# Designing an antibody against ribosomal protein bS20

How does a binder grip a helical surface crowded with positive charge? That is the problem posed by small ribosomal subunit protein bS20, where arginines and lysines surround scattered hydrophobic side chains. Their charged tips need water or polar partners, while their long carbon stems offer surfaces for packing.

Target sequence: MANHKSALKRIKQTEKRTERNRHVRSTLRTFIKRVREAVAAKDANLAKEALAAAIPVIDGAASKGVIHSSNASRSVSRLTKLVNTLS

Starting antibody Fv: VH: EVQLVQSGAEVKKPGSSVKVSCKASGYTFTDDEINWVRQAPGQGLEWMGEILPEFDMPFYAQKFQGRVTITADKSTSTAYMELSSLRSEDTAVYYCARDPFGSKGLLSLDYWGQGTTVTVSS VL: DIQMTQSPSSLSASVGDRVTITCRISENVSNLLAWYQQKPGKAPKLLIYAADNLEDGVPSRFSGSGSGTDFTLTISSLQPEDFATYYCQHYRGDIWTFGQGTKLEIK

Here is the predicted structure of the unmutated complex.
């Protein structure tokens, strides 16, 4: 009986957490795609700049628990390899 | 050989939901992205969203935000797209397509599923 | 919003003809444009990526050119199997966008 207000509060808090995690994931996607866009354009300087900006975003997403740290390390390695194809 | 094999055709009532599957083979599922694109009869191609299976991270076109859910099952190499609150204008062929991050990195859709016809009739 | 316009919307041509299809985009997308072929009842097939790179297995009569806002798909000597609808596509602003299509009919 008294749990109705607690259930509503938990639903609203879950919605806010879901929205914050969606924002972190959206930012992560944007920075990864910027690296890919620069490589596709064959712009080595832009690709290096985009990679440098993406690394802290990827690592930050892992620190926030949005992605696993092993997935973050793999993504950084793959993006670095992709950028290095321009050298 | 890269293949994307989709589930079969569906006939649905307005207000219901549909869930289309896309089973990938011939590559490492977590290396690349899966996109969902639909095509209404006689119309062009419309992007609905994507998923990065490695991160379990879906992204949706603004038009479909709130109605579409895209998921991936790494253990079966299968992506899913669920569209809710169906209406007659959702009648279309639904495609999954691969964006090869690992091999090309060039933001293009190199392999497509055969398509799944979804008919929403009143 | 990024707008894409293909020209022409449809055309008829004879076997052996040179065919040109254009795609105009409201913003500069550098070389980040792809071309697809779709035959009736089939899924689209990637022809050209990054403006001018031929996808493996695509006949050399297909070529792409352009950068920025204006892009062209050319079929140098039209074959009967080239009857299809052709779409341009780009990625920018976190979205995938397709042109409205060009229907090519073979006389």
């Amino acid at each position: 009986m008294a749990n109705h207000k607690s259930a509503l509060k938990r639903i609203k808090q879950t919605e806010k957490r879901t929205e914050r995690n969606r924002h972190v994931r959206s930012t992560l996607r944007t920075f990864i795609k910027r690296v890919r866009e620069a490589v596709a354009a064959k712009d080595a300087n832009l690709a290096k700049e985009a990679l440098a900006a993406a690394i802290p975003v990827i690592d930050g997403a892992a620190s926030k628990g949005v992605i696993h740290s092993s997935n973050a390390s793999r993504s950084v390695s793959r993006l670095t390899k992709l950028v290095n194809t321009l050298s | 050989e890269v293949q994307l094999v989709q589930s079969g055709a569906e006939v649905k009532k307005p207000g219901s939901s549909v869930k289309v599957s896309c089973k990938a083979s011939g590559y490492t599922f977590t290396d690349d992205e899966i996109n969902w694109v639909r095509q209404a009869p006689g119309q062009g191609l419309e992007w609905m969203g994507e998923i990065l299976p490695e991160f379990d991270m879906p992204f949706y076109a603004q038009k479909f935000q709130g109605r579409v859910t895209i998921t991936a099952d790494k253990s079966t190499s299968t992506a899913y797209m669920e569209l809710s609150s169906l209406r007659s204008e959702d009648t279309a062929v639904y495609y999954c397509a691969r964006d090869p991050f690992g091999s090309k990195g060039l933001l293009s859709l190199d392999y497509w599923g055969q398509g799944t016809t979804v008919t929403v009739s009143s | 919003d990024i707008q894409m316009t293909q020209s022409p919307s449809s055309l008829s041509a004879s076997v052996g003809d040179r065919v040109t299809i254009t795609c105009r985009i409201s913003e500069n997308v550098s070389n980040l444009l792809a071309w697809y072929q779709q035959k009736p009842g089939k899924a689209p097939k990637l022809l050209i990526y990054a403006a001018d790179n031929l996808e493996d297995g695509v006949p050399s009569r297909f070529s792409g050119s352009g950068s920025g806002t204006d892009f062209t798909l050319t079929i140098s000597s039209l074959q009967p199997e080239d009857f299809a609808t052709y779409y341009c596509q780009h990625y920018r602003g976190d979205i995938w966008t397709f042109g409205q299509g060009t229907k090519l009919e073979i006389k």

All structures here are computed, and every change in binding is a model's prediction, not a measurement. H: and L: mark the antibody's heavy and light chains, each numbered sequentially, and residues without a prefix belong to the target. Each round makes swaps in the parent sequence, the best design so far, and is compared with it.

## 1. Which way does binding move with H:E50R and L:D94Y?

Sharply downward, the model predicts. In the parent, H:E50 in CDR-H2 forms salt bridges with R29 and K33, and L:D94 in CDR-L3 also pairs with R29. The variant has no reliable pose, but removing two acids and adding a positive charge plausibly makes this basic patch repellent.

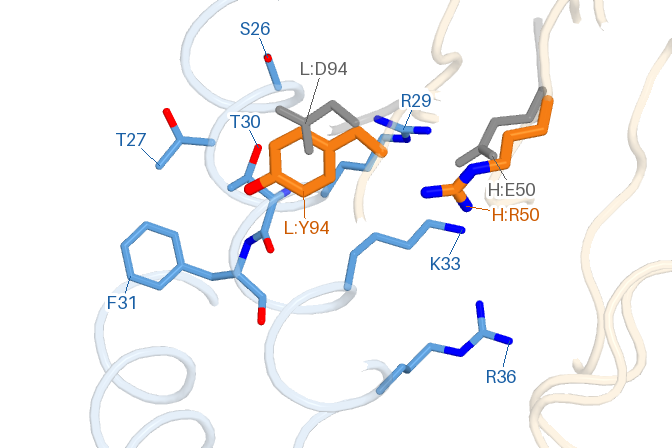
H:E50R and L:D94Y are overlaid on the parent's pose near R29 and K33, with old side chains gray, new ones orange and target residues blue. Here and below, any dashes link polar atoms that lie close in one sampled model; the text counts only contacts that most of the models share.

## 2. How do H:E50D, H:L107F, L:L32A and L:Y91V affect the bound state?

It is predicted to be greatly destabilised, with no dependable pose. H:L107, L:L32 and L:Y91 all rest against E37 in the parent. Enlarging one and shrinking two may spoil that fit, while aspartate shortens the reach of H:E50 toward its partners.

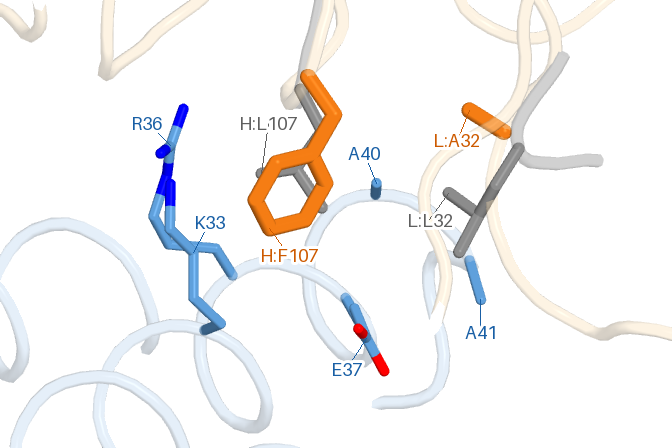
H:L107F and L:L32A are placed on the parent's pose beside R36, E37 and A40.

## 3. What is the verdict on H:F55M, H:L106F, L:L32Y and L:R92T?

Strongly detrimental, by prediction. The parent's H:F55 sits against I32, I67, N71 and S75, and L:L32 against E37 and A40, whereas H:L106 and L:R92 only graze the target. Losing the flat ring may matter, though no trustworthy pose emerges to show it.

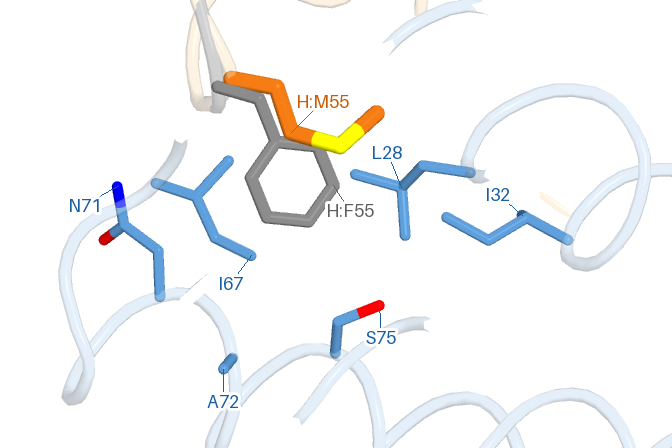
H:F55M is superimposed on the parent's pose among I32, I67, N71 and S75.

## 4. Where would H:D31T, H:G105Q, L:L32F and L:D94Y take binding?

Downward, in the model. H:T31 leans on R78 but lacks the aspartate's salt bridge to R74. L:Y94 keeps a backbone hydrogen bond to R29 and meets T30 and K33, again at the cost of a salt bridge. L:F32 adds A41, and H:Q105 finds no lasting partner. The extra packing apparently cannot repay two lost charge pairs.

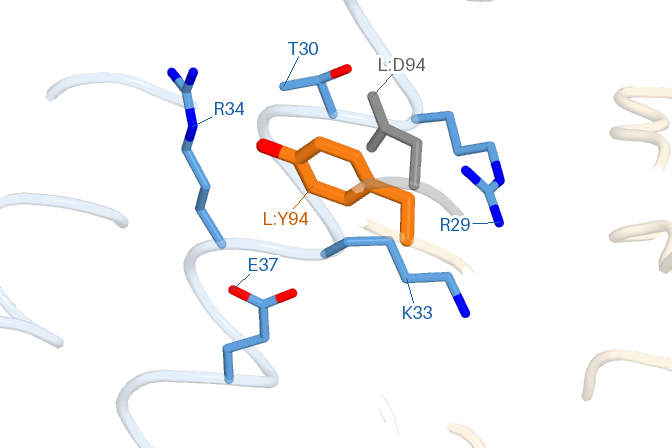
L:D94Y is shown with R29, T30 and K33.

## 5. What do H:F55I and H:L107E do to the complex?

They are expected to destabilise it severely, and the model cannot settle on a pose. Isoleucine replaces the ring beside I32 and I67. Glutamate at H:107, in CDR-H3, might pair with R36, but it would also put negative charge next to E37, where leucine simply packs.

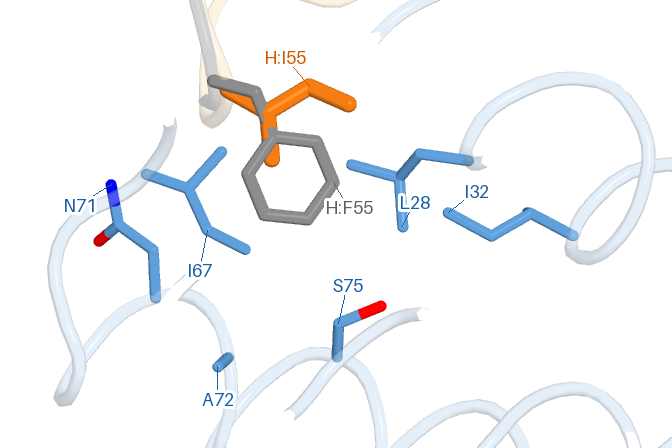
H:F55I is laid onto the parent's pose near I32 and I67.

## 6. How do H:M57I and H:P100I fare?

The prediction is beneficial, and this variant becomes the parent sequence. H:I57 covers R25 and L28 as methionine does. H:I100 makes a backbone hydrogen bond to R36, which the proline only brushes, and H:L106 now lies against R36 and V39. A better-seated CDR-H3 may be responsible, though neither swap is tested alone.

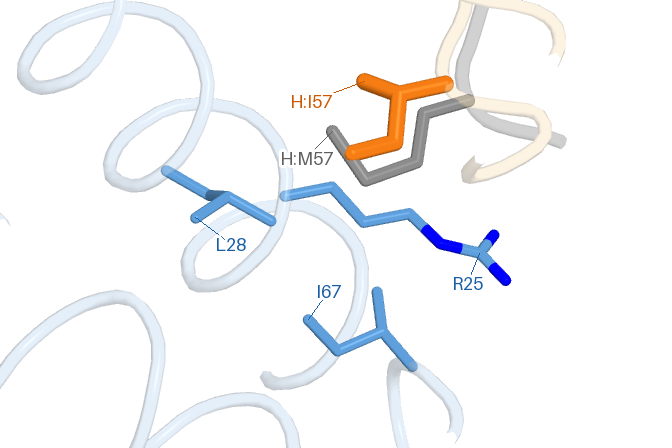
H:M57I is shown beside R25, L28 and I67.

## 7. Does binding rise or fall with H:D99V and H:L107I?

It falls steeply in the prediction. H:D99 bridges to K33 and R36, and H:L107 rests on R36 and E37, but neither replacement holds a steady contact. The bridge from H:E33 to K33 also disappears, suggesting that the damage spreads through the charge network.

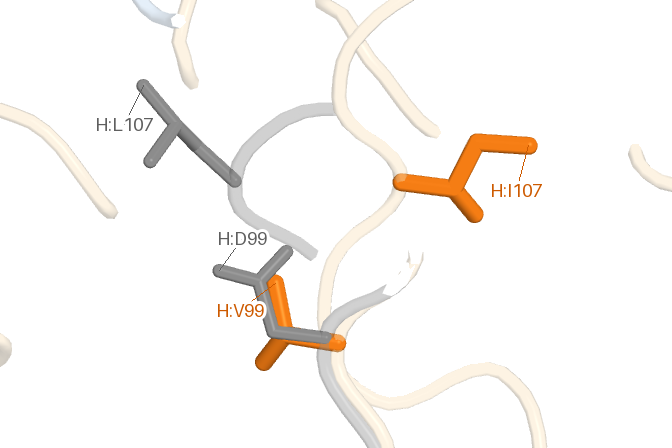
H:L107I and H:D99V appear with the old binder laid onto the new pose, and no target residue is close enough to draw.

## 8. How does the bound state respond to H:F55W and L:W96Y?

Its predicted stability is about the same, so the parent stays. H:W55 keeps the phenylalanine's contacts and adds L28, while L:Y96 gains a hydrogen bond to K33. However, H:I57 leaves L28, and H:L106 leaves R36 and V39. The gains and losses may cancel.

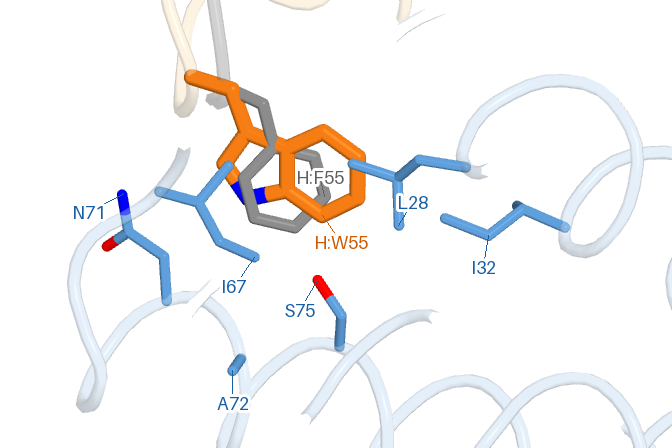
H:F55W is shown among L28, I32, I67, N71 and S75.

## 9. What is the call on H:I57M, H:D99E, H:L107F and L:S30N?

Detrimental, according to the model. H:E99 retains both salt bridges, H:M57 adds R29, H:F107 adds A40, and L:N30 remains at the fringe near A41. The contacts do not explain the decline: touching more of the target need not mean fitting it better.

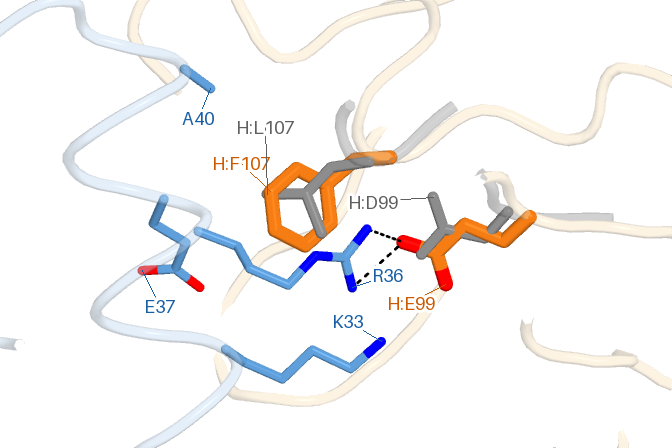
H:L107F and H:D99E are shown with K33, R36, E37 and A40.

## 10. Which direction does binding take with H:L106A and H:L107P?

Far downward, by prediction, with no credible pose. Together these CDR-H3 leucines cover R36, E37, V39 and A40. Alanine removes much of that nonpolar surface, and proline restricts the backbone, so the loop may no longer fit the helix.

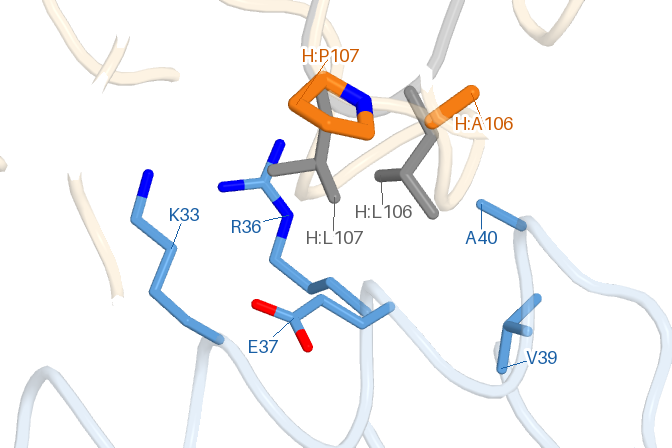
H:L106A and H:L107P are overlaid on the parent's pose near R36, E37, V39 and A40.

## 11. What impact do H:D99S, H:F101I, L:N31Y and L:W96F have?

The modelled complex is heavily destabilised, and its pose is uncertain. The swaps remove the acid serving K33 and R36, the ring lying on R36, R78 and L79, and the amide bonded to the backbone of A40. Any of these seems likelier to matter than L:W96, which makes only glancing contact.

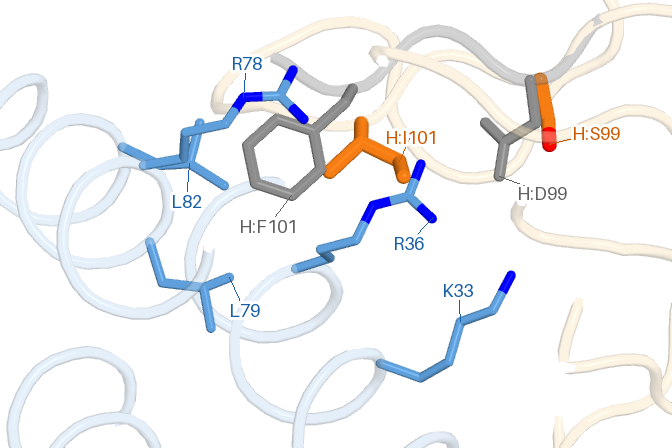
H:F101I and H:D99S are placed on the parent's pose near K33, R36, R78 and L79.

## 12. What is the verdict on H:D31T, H:I57L, H:G102S and H:L107V?

Very detrimental, the model predicts, and no reliable pose remains. Threonine cannot make the salt bridge from H:D31 to R74, and valine has less reach toward R36 and E37. The other swaps reshape positions near R25 and L82, so the cause cannot be narrowed down.

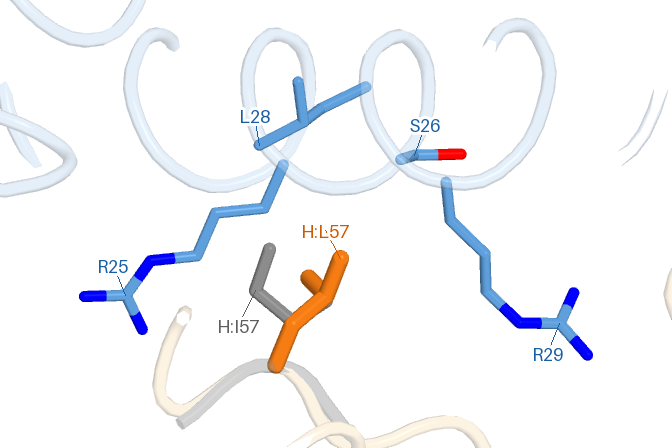
H:I57L is shown near R25, L28 and R29.

## 13. Where does binding go with H:I100V and H:L107A?

Steeply down, in the prediction. H:V100 preserves the backbone bond to R36, but H:A107 loses the leucine's hold on R36 and E37, and neighbouring H:L106 lets go of V39 and A40. This points to the shortened side chain at H:107, without isolating it.

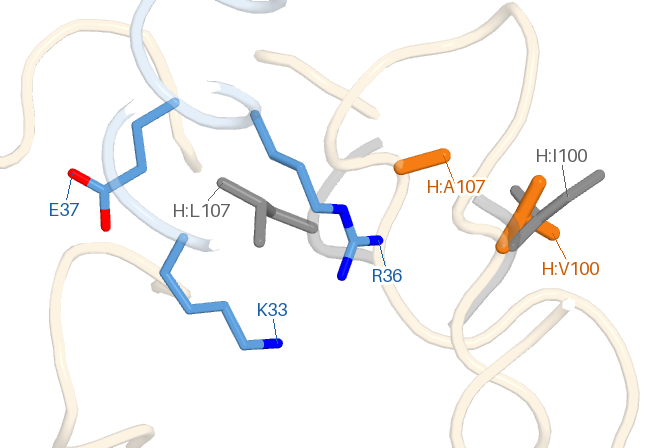
H:L107A and H:I100V are shown with K33, R36 and E37.

## 14. How do H:L107V and L:L32N affect the bound state?

A large destabilisation is predicted, without a convincing pose. The two leucines meet E37 from different chains, with L:L32 in CDR-L1 also covering A40. Making one shorter and the other polar probably weakens this shared packing.

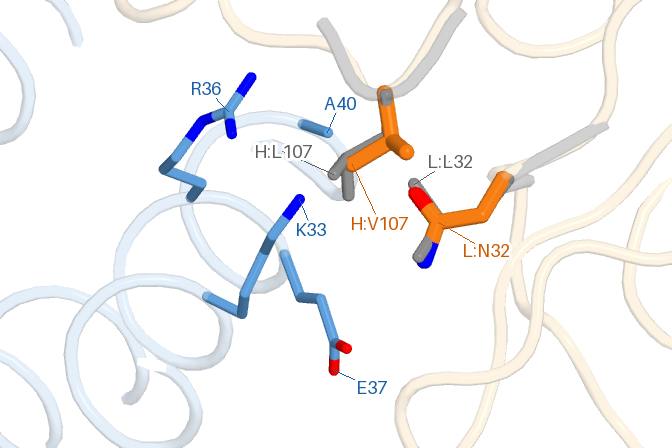
H:L107V and L:L32N are superimposed on the parent's pose near R36, E37 and A40.

## 15. How do H:I57M and L:L32F fare?

Very poorly, by prediction, with no dependable pose. The parent residues touch R25 and L28, and E37 and A40, respectively. Methionine and phenylalanine each keep those contacts in earlier designs, so the size of this loss is unexplained.

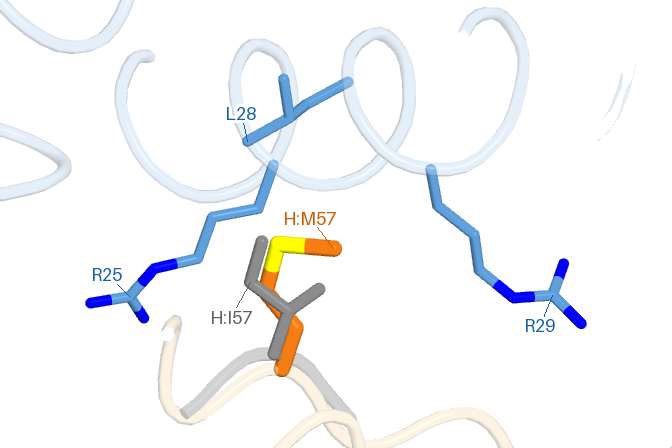
H:I57M is shown beside R25, L28 and R29.

## 16. Which way do H:D31W, H:E54Y, H:F55H and L:N31Y move binding?

Downward, the model expects. H:W31 and H:Y54 still touch the target, but both salt bridges to R74 are gone. H:H55 hydrogen-bonds to S75 while losing I32, and L:Y31 trades a hydrogen bond to A40 for packing against A41. These rings seem poor substitutes for the paired acids.

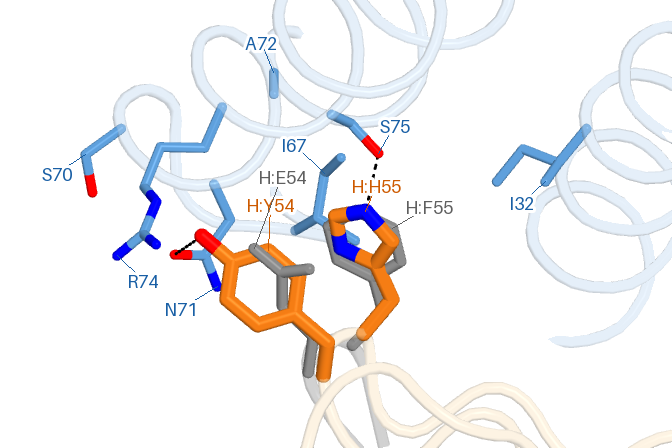
H:F55H and H:E54Y are shown with I67, N71, R74 and S75.

## 17. What do H:D31Y, H:F101M, L:Y91K and L:D94N do to the complex?

They greatly reduce its predicted stability. H:Y31 and L:N94 give up the salt bridges to R74 and R29, and H:M101 keeps R36 but loses R78 and L79. L:K91 also brings positive charge close to K33. Losing charge pairs and packing together probably accounts for the drop.

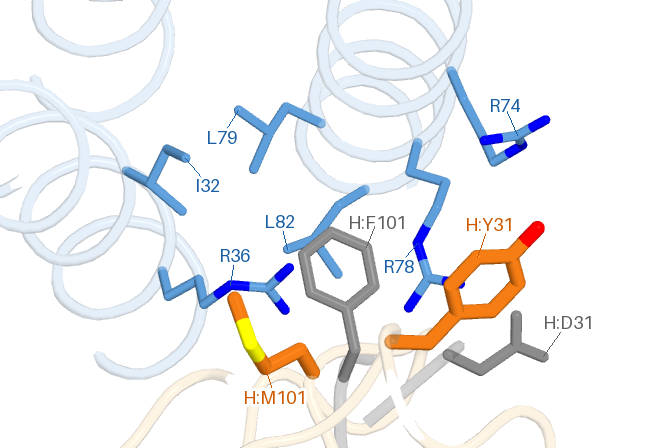
H:F101M and H:D31Y are shown near R36, R74, R78 and L79.

## 18. What is the call on H:P58S, H:I100P, L:Y91R and L:D94E?

Beneficial in the model, and all four swaps are kept. L:E94 retains the aspartate's bonds to R29 and T30, and adds packing against R29, perhaps through its extra methylene. The restored H:P100 keeps the backbone bond to R36, so that bond does not require isoleucine. H:S58, like the proline, has no steady contact. L:R91 lies against K33 despite the like charges of K33 and R29 nearby, so the gain is only partly explained.

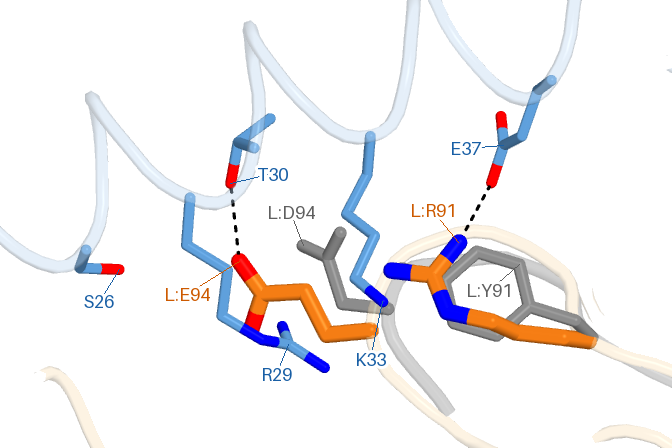
L:Y91R and L:D94E are shown with R29, T30, K33 and E37.

## What does this target want from a binder?

The best design comes from round 18 and differs from the start by H:M57I, H:P58S, L:Y91R and L:D94E. It is predicted to bind far better than the start, with moderate confidence in the modelled interface.

Final sequence: VH: EVQLVQSGAEVKKPGSSVKVSCKASGYTFTDDEINWVRQAPGQGLEWMGEILPEFDISFYAQKFQGRVTITADKSTSTAYMELSSLRSEDTAVYYCARDPFGSKGLLSLDYWGQGTTVTVSS VL: DIQMTQSPSSLSASVGDRVTITCRISENVSNLLAWYQQKPGKAPKLLIYAADNLEDGVPSRFSGSGSGTDFTLTISSLQPEDFATYYCQHRRGEIWTFGQGTKLEIK

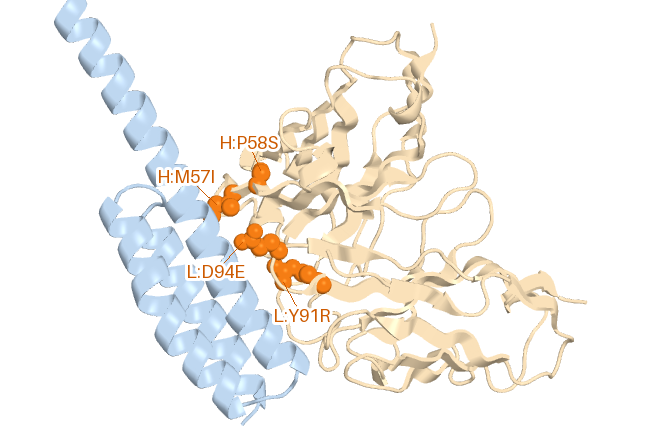
The final complex shows the target in pale blue and the binder in pale orange, with side chains that differ from the start as orange spheres.

The predictions favor acids facing the target's basic residues: H:D31 and H:E54 for R74, H:E33 for K33 and R36, H:D99 for R36, H:E50 for R29 and K33, and L:E94 for R29.

Between these charge pairs, they favor closely fitted nonpolar side chains. H:55 suits a hydrophobic aromatic ring against I32 and I67, and H:F101 spans R36, R78, L79 and L82. Leucines at H:106, H:107 and L:32 cover the stretch from R36 to A40, with L:N31 adding a hydrogen bond to the backbone of A40.

The predictions argue against trading salt bridges for bulk, removing the rings at H:55 and H:101, or disturbing H:L107, where every variant tried does worse. Because all swaps come in combinations, these preferences are inferences from recurring patterns.